# A nanobody against the phage PhiH1 repressor: side chains at a greasy, acid-edged site

## The binding site

The target is the phage PhiH1 repressor protein from Natrialbaceae; the sequence used may be only one domain of it. The binder is a nanobody, numbered sequentially along the chain shown.

Target sequence: MTDDDAEWMAPIDEELLELLRDEELFMPDQLAEEVEPRAPHVAYRCRELAKYGLATKHAMGMYDLSELGERYLAGDIDPSELEPEDA

Starting nanobody: QVQLVESGGGSVQAGGSLRLSCAASGSTSSLDSMGWFRQAPGKEREGVAALVVETGRTYYANSVKGRFTVSLDNAKNTVYLQMNSLKPEDTALYYCAAGLSSKSPPYSGGYVNYWGQGTQVTVSA

The predicted pose of the binder on its target:
């Protein structure tokens, strides 16, 4: 099993975080063009990643990778220890 | 509260360029993001380009990447949209947009909180 075996995570999450590494902002519909799940599922996962702090949700529905998300991709954190924020 | 005033719209031939400006005034210190949306007749409003004020990171719709550049002059609280290699399908009413930081409850992030009145861009074949 992968390093992301936290129960709150979905299999697509790591791929989404990798797409967000580009130092750019993305909307979920744009990310959905690069992955197999449909856009509504991608939007749901982006919100979940932001709730757990791995992505940052900006105004206008734009996302980028958070500092914590960078550390997750580097293998520096245990995602099962993360707690969601209500937003 | 924030007011947004667009300028720079107009008519141009395909292949031409235009530069839009949007000056923000009022309580601008809490803004997270500024950018541009557009709406063509009979279509839904869509995001074109935007940036996060604090970091300068940018968003571009796939249809405008490589042709449009969004930028911010922090000293003037003014966001610009440089539009190059314009196509007839870029014809639309362009709106300046701004949103508040998600770190400022109760003003939840993720939305456009302020809209300008729009400036028309028309690109002839």
């Amino acid at each position: 099993m992968t390093d992301d075996d936290a129960e709150w995570m979905a299999p697509i999450d790591e791929e989404l975080l990798e797409l967000l590494r580009d130092e750019e902002l993305f909307m979920p519909d744009q990310l959905a063009e690069e992955v197999e799940p449909r856009a509504p599922h991608v939007a749901y996962r982006c919100r979940e990643l932001a709730k757990y702090g791995l992505a940052t949700k900006h105004a206008m529905g734009m996302y980028d990778l958070s500092e914590l998300g960078e550390r997750y991709l580097a293998g520096d954190i245990d995602p099962s220890e993360l707690e969601p924020e209500d937003a | 509260q924030v007011q947004l005033v667009e300028s720079g719209g107009g008519s141009v031939q395909a292949g031409g360029s235009l530069r839009l400006s949007c000056a923000a005034s009022g309580s601008t210190s809490s803004l997270d993001s500024m950018g541009w949306f557009r709406q063509a007749p009979g279509k839904e409003r869509e995001g074109v380009a935007a940036l996060v004020v604090e970091t300068g990171r940018t968003y571009y719709a796939n249809s405008v990447k490589g042709r449009f550049t969004v930028s911010l002059d922090n000293a003037k609280n003014t966001v610009y949209l440089q539009m190059n290699s314009l196509k007839p399908e870029d014809t639309a009413l362009y709106y300046c947009a701004a949103g508040l930081s998600s770190k400022s409850p109760p003003y939840s992030g993720g939305y456009v909180n302020y809209w300008g009145q729009g400036t028309q861009v028309t690109v002839s074949a």

The site poses a mixed chemical problem. Its centre is hydrophobic, with target residues L25, F26 and M27 in a loop and M60 and M62 close by. Acids surround this patch: E23, E24, E33, E34 and D64. Target K57 and H58 add basic and polar character along one edge. A binder must therefore cover oily side chains while placing polar and charged groups where they find partners.

In the starting model, CDR2 covers the L25–M27 loop, CDR1 reaches H58 and A59, and CDR3 runs beside M60 and G61. Every structure and every change in binding described here was computed; none was measured in the laboratory. Each design was compared with the working design, meaning the best one up to that point.

## CDR2 over the hydrophobic loop, with CDR3 alongside

The first design combined L51K/Y59Q/G99A/L100T. In the starting nanobody, Y59 in CDR2 lay against target L25, F26, M27 and M62. L51, also in CDR2, only grazed L25, while G99 and L100 in CDR3 made marginal contact around A59, with G99 also near M60. The combination is expected to reduce affinity severely, and the starting nanobody remained the working design. The model no longer placed the binder with confidence, so no new contacts can be read. Exchanging the broad aromatic ring of Y59 for a smaller polar amide probably contributed, but four swaps came together and their effects cannot be separated.

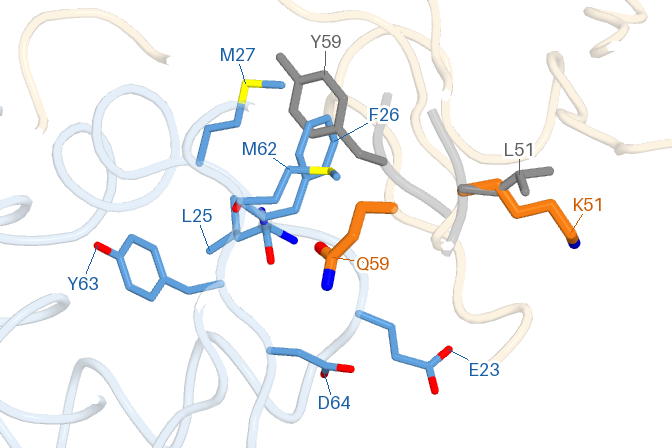
Close-up of Y59Q and L51K near target residues L25, F26, M27 and M62, with the old side chains gray, the new ones orange and the target's residues blue. Throughout, dashed lines are the polar contacts of just the one model drawn; some don't hold up in repeat predictions, and the text doesn't count them.

The next design, S33Y/L51F/Y59V/G99L, revisited three of those positions and added S33 in CDR1, which rested against target M60. Y59 again began with its wide contact across the loop, and L51 and G99 with their slight ones. The modelled interaction became far weaker, leaving the working design unchanged. Here too the binding pose was lost. Valine is hydrophobic but much smaller than tyrosine, so lost coverage at position 59 is a plausible factor. The bulkier residues at 33, 51 and 99 may also have mattered.

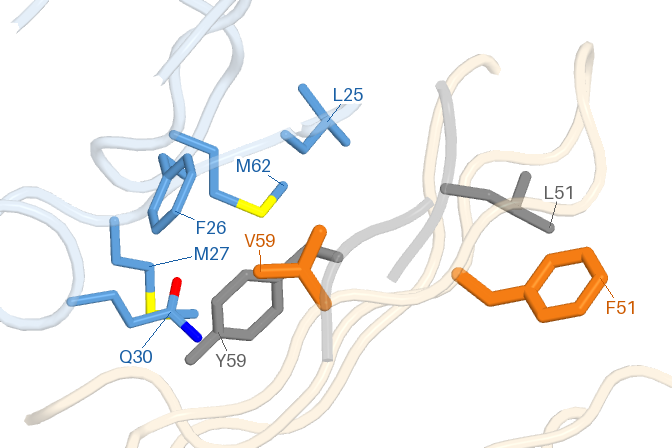
Close-up of Y59V and L51F, with target residues L25, F26, M27, Q30 and M62.

## CDR1 at H58 and A59

D32E was a single swap in CDR1. The side chain of D32 hydrogen-bonded to target H58 and to the backbone of A59, and it also touched the A59 side chain. The swap is expected to enhance affinity, a clear gain, and D32E entered the working design. E32 kept both hydrogen bonds and added packing against H58. Glutamate carries the same charge on a longer side chain, and that extra reach likely explains the fuller contact.

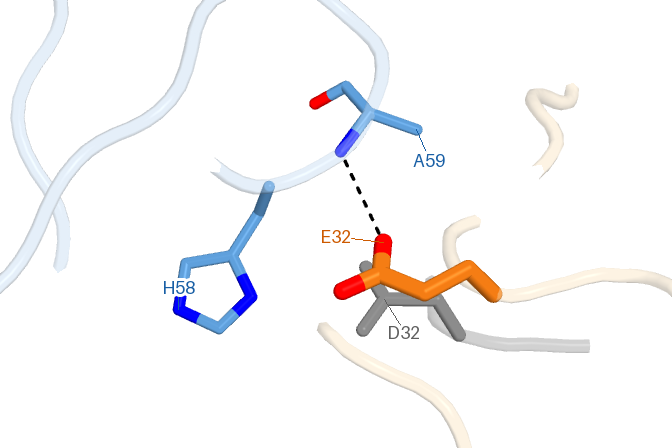
Close-up of D32E beside target residues H58 and A59.

## The acidic edge and the tip of CDR3

R57K/T58V/G109D/Y111E changed two residues in CDR2 and two in CDR3. Binder R57 packed on target L25 and formed a salt bridge with D64. T58 shared a backbone-to-backbone hydrogen bond with L25, and Y111 shared one with M60. G109 had no steady contact. The modelled interaction got clearly stronger, and all four swaps were carried forward. Binder K57 kept the D64 salt bridge and now also lay against E23, E24 and D64, while V58 retained the backbone bond to L25. The backbone of D109 gained a hydrogen bond to target K57. E111, by contrast, lost the backbone bond to M60 and made only loose contacts. A positive charge suits this acidic edge, but arginine already supplied one, so the gain cannot be assigned to any single swap.

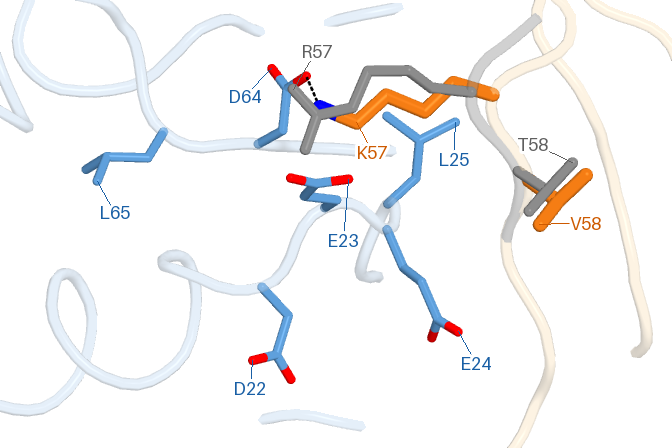
Close-up of R57K and T58V, with target residues E23, E24, L25 and D64 among those drawn.

V52P was tested alone. V52 sits in CDR2 and packed against target H58. The change is expected to reduce affinity drastically, so V52 was retained. No reliable arrangement at the site survived. Proline stiffens the backbone and lacks the backbone N–H of other residues, which may have disturbed the shape of CDR2; the contacts themselves cannot confirm this.

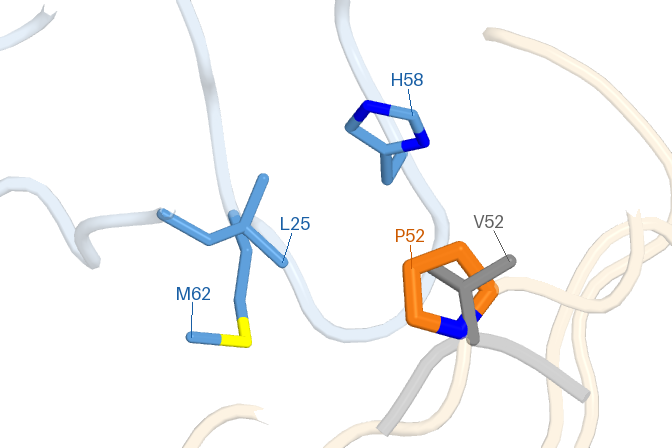
Close-up of V52P near target residues L25, H58 and M62.

L100Y placed an aromatic residue in CDR3 where leucine had brushed target A59. Predicted affinity was essentially unchanged, and the working design kept L100. Y100 touched A59 just as lightly. Elsewhere, E111 gained a salt bridge with target K57, while S33 lost its packing on M60. The larger ring apparently found little extra surface to cover.

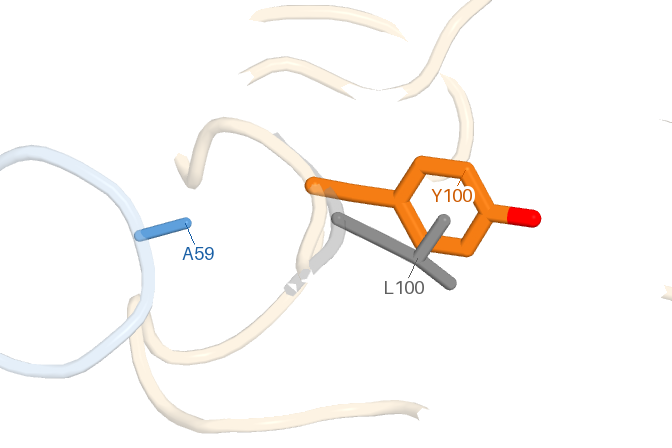
Close-up of L100Y beside target residue A59.

## Y59 and the charged end of CDR3

Y59E isolated the CDR2 tyrosine, which in the working design packed on target L25, F26, M27, Q30 and M62. The modelled interaction became far weaker, and Y59 stayed. The binder could no longer be positioned confidently. Glutamate removes the aromatic ring and brings a negative charge to a largely hydrophobic patch, a likely mismatch.

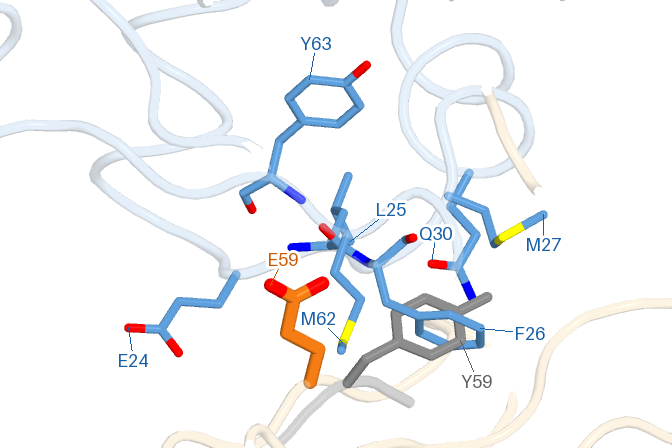
Close-up of Y59E, with target residues L25, F26, M27, Q30 and M62 among those drawn.

E54S/G56R/S101P/E111Q mostly altered residues away from the target. E54 and G56 in CDR2 and S101 in CDR3 had no steady contacts; E111 loosely touched target K57, A59, M60 and G61. As a set, the swaps are expected to leave affinity about the same, and none was adopted. Q111 still brushed A59 and M60 but no longer reached K57 or G61. V52 gained packing on L25 and N62 on Q30, while E32 lost packing on A59 and S33 on M60. This mixture of small gains and losses fits the flat result, though opposing effects could be hidden within the set.

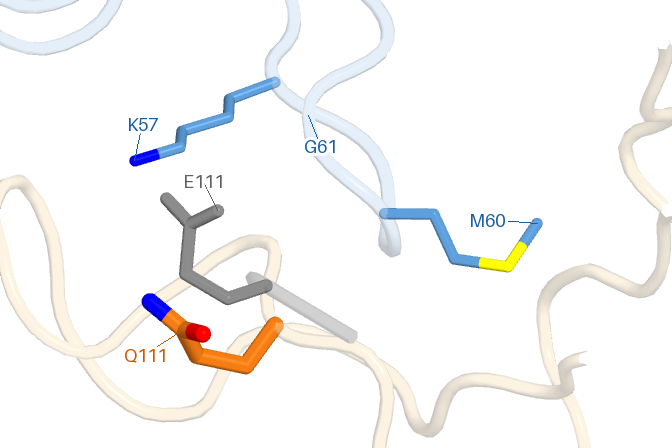
Close-up of E111Q near target residues K57, M60 and G61.

S33R/L51Y/Y59T/E111Q joined two CDR1 and CDR3 positions to two in CDR2. Before the change, S33 packed on M60, L51 skimmed M62, Y59 covered the hydrophobic loop, and E111 made its loose contacts. The combination is expected to reduce affinity severely, and the working design was kept. Its contacts could not be trusted because the modelled placement was uncertain. Threonine is far smaller than tyrosine and has no ring, so poorer coverage at position 59 is again a reasonable inference, without excluding harm from the other swaps.

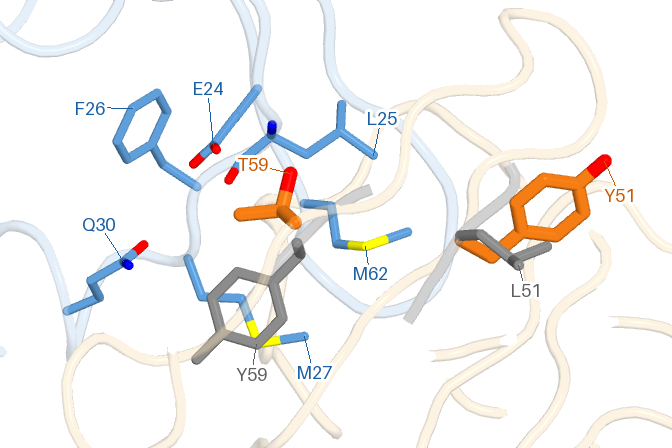
Close-up of Y59T and L51Y laid onto the earlier design's pose, with target residues L25, F26, M27, Q30 and M62 among those drawn.

## The base of CDR3 beside M60

A98G removed a single methyl group from CDR3, where A98 lightly touched target M60. The modelled interaction got far weaker, so A98 remained. G98 had no steady contact, and losses spread well beyond it: K65 lost its salt bridge with E24, the backbone of D109 its bond to target K57, and G110 its backbone-to-backbone bond with M60. Glycine is more flexible than alanine, so a less settled loop is a plausible cause.

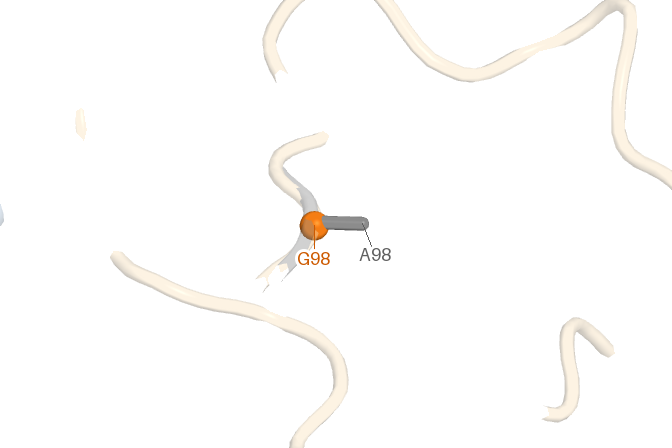
Close-up of A98G, with the old binder laid onto the new pose and no target residue close enough to be drawn.

S33E/K57W/A97V spanned all three CDRs. S33 packed on target M60, and A97 lightly touched the same methionine. Binder K57 lay along E23, E24, L25 and D64, with a salt bridge to D64. The combination is expected to weaken binding greatly, and no swap was retained. A confident binding pose was again missing. Tryptophan cannot replace lysine's positive charge beside these acids, which may be part of the problem, but the separate contributions are unknown.

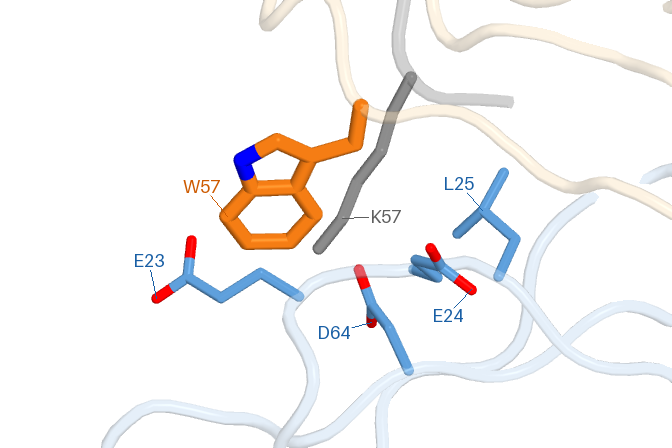
Close-up of K57W near target residues E23, E24, L25 and D64.

E32L/A98W/G99L/V112S changed one CDR1 residue and three in CDR3. E32 held its hydrogen bonds to H58 and the A59 backbone and packed on both residues. A98 and G99 made slight contacts around M60, and V112 packed on it. The modelled interaction weakened sharply, and the working design stood. The model gave no dependable new interface. Leucine cannot form the hydrogen bonds made by E32's side chain, a probable cost, although the two larger residues and the more polar S112 could each have contributed.

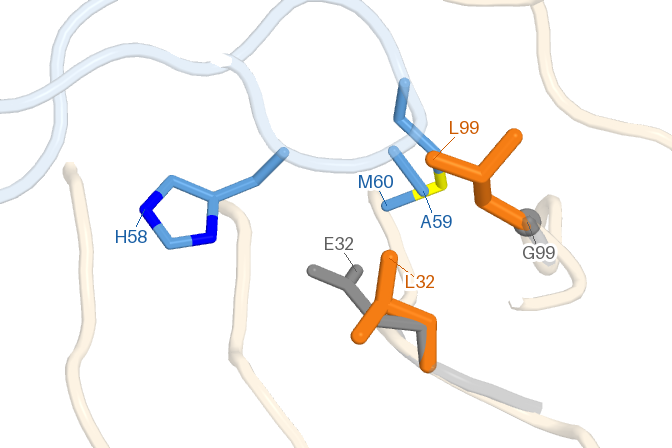
Close-up of E32L and G99L laid onto the earlier design's pose, with target residues H58, A59 and M60.

## CDR1 against M60, and its neighbours

S33A/V53I/S108G combined three modest changes. S33 in CDR1 packed on target M60, while V53 in CDR2 and S108 in CDR3 had no steady contacts. The set is expected to enhance affinity clearly, and all three swaps joined the working design. A33 still packed on M60, while I53 and G108 remained without steady contacts. V52 gained packing on L25, and E111 formed a salt bridge with target K57; the backbone bond from D109 to that lysine was lost. Alanine may suit the oily surface of M60 better than serine, but the gain belongs to the set.

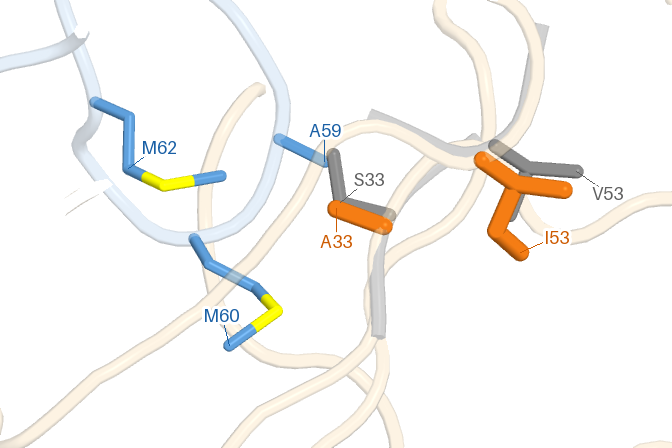
Close-up of S33A and V53I, with target residues A59, M60 and M62.

E32D/V58T/G108D/E111R returned positions 32 and 58 to their starting residues and changed two sites in CDR3. E32 bonded to H58 and the A59 backbone, V58 held its backbone bond to L25, and E111 paired with target K57 and made a backbone-to-backbone bond with M60. G108 was free of steady contacts. Predicted affinity fell steeply, and the working design was left as it was. D32 lost its contacts with H58, and R111 lost the salt bridge but kept the backbone bond. T58 preserved its bond, and the backbone of D108 gained one to target K57. Arginine facing a target lysine puts like charges together, a likely penalty within this mixed set.

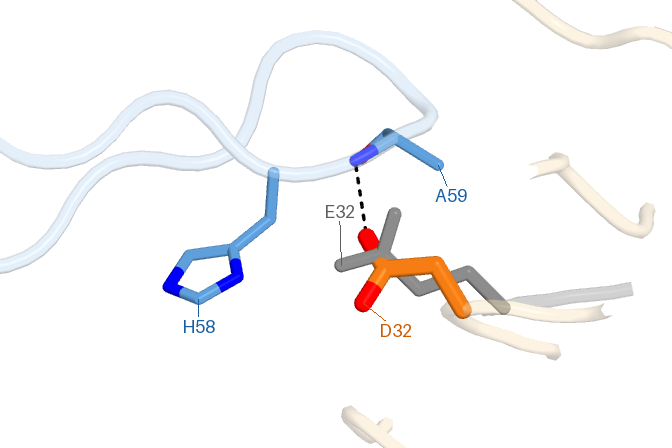
Close-up of E32D beside target residues H58 and A59.

E32D/A33S/V52A tested three residues on the CDR1 and CDR2 surface. E32 made its bonds to H58 and A59, A33 packed on M60, and V52 packed on L25 and H58. The modelled interaction got weaker, a plain loss, and the three original residues were kept. D32 again lost H58, S33 still touched M60, and A52 only skimmed L25. The shorter acid and smaller hydrophobic side chain probably reduced contact, though their shares cannot be separated.

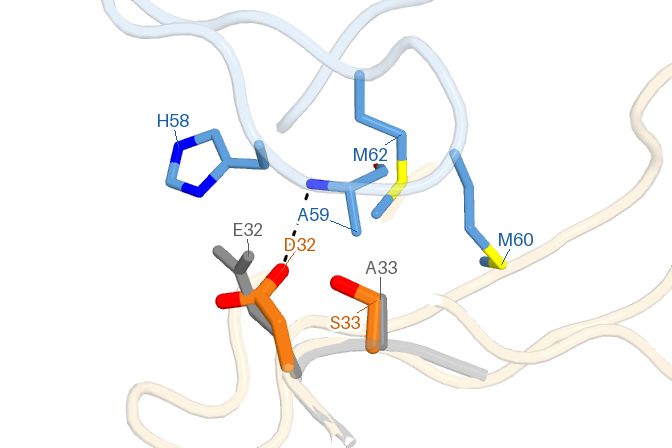
Close-up of E32D and A33S, with target residues H58, A59, M60 and M62.

## The middle of CDR3

G99R changed one CDR3 glycine that lightly touched target A59 and M60. The swap is expected to reduce affinity drastically, and G99 was retained. The binder's placement was no longer confident. Arginine is large and positively charged, so crowding is a likely explanation, perhaps with some repulsion from nearby target K57.

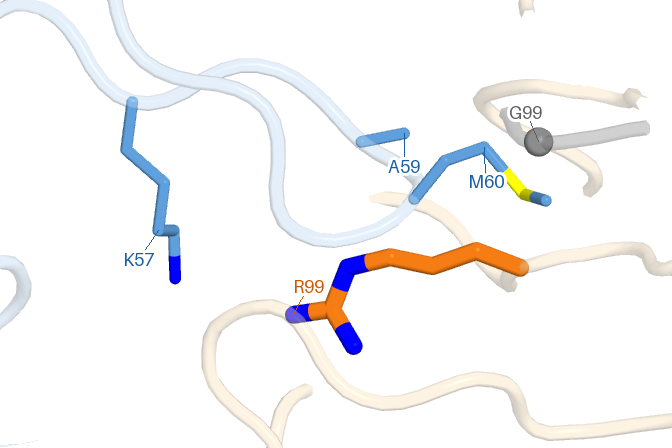
Close-up of G99R near target residues K57, A59 and M60.

D109N exchanged an acid for its neutral amide in CDR3, where D109 barely reached target K57. No meaningful change in affinity is predicted, so the working design kept D109. N109 made the same marginal contact. At this distance, the negative charge seems to contribute little.

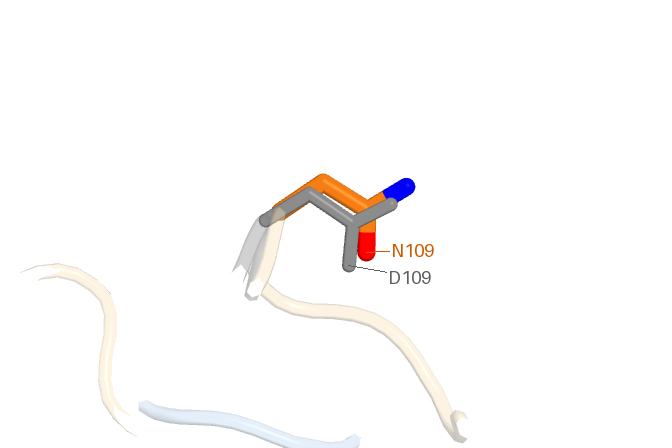
Close-up of D109N, with no target residue close enough to be drawn.

The best design overall was therefore the one formed by adding S33A/V53I/S108G to the earlier gains. It differs from the starting nanobody by D32E/S33A/V53I/R57K/T58V/S108G/G109D/Y111E, and its predicted affinity is much stronger.

Final nanobody: QVQLVESGGGSVQAGGSLRLSCAASGSTSSLEAMGWFRQAPGKEREGVAALVIETGKVYYANSVKGRFTVSLDNAKNTVYLQMNSLKPEDTALYYCAAGLSSKSPPYGDGEVNYWGQGTQVTVSA

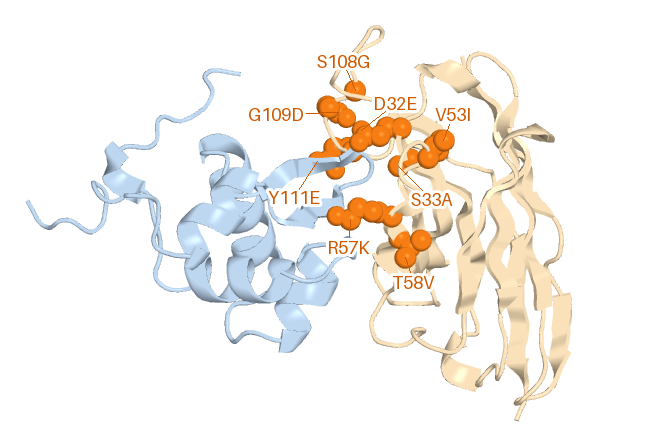
The whole final complex, with the target pale blue, the binder pale orange and the side chains that differ from the start shown as orange spheres.

## What this target wants from a binder

The predictions favor a large aromatic side chain at position 59, spread over target L25, F26, M27 and M62. Glutamate failed there alone, and glutamine, valine and threonine appeared only in failed combinations. V52 supports the same surface; proline should be avoided, and alanine looks less suitable, though it was tested only with other changes.

At position 32, a long acid that reaches H58 and the A59 backbone is preferred. Glutamate improved on aspartate when tested alone, and both later returns to aspartate lost the H58 contacts. At position 33, a small residue against M60 is the safer choice: alanine came with a gain, while tyrosine, arginine and glutamate all appeared in failed sets.

A positive residue at binder position 57 suits the acids around D64, although the advantage of lysine over arginine was not isolated. At position 111, glutamate can pair with target K57, and arginine is a doubtful choice there. The backbone bonds of CDR2 to L25 and of CDR3 to M60 and G61 also deserve protection.

CDR3 has little tolerance near M60. The predictions favor keeping A98 and G99: glycine at 98 and arginine at 99 each failed alone, and larger residues at either position never appeared in a successful set. L100Y and D109N were close to neutral, making those sites less promising sources of affinity.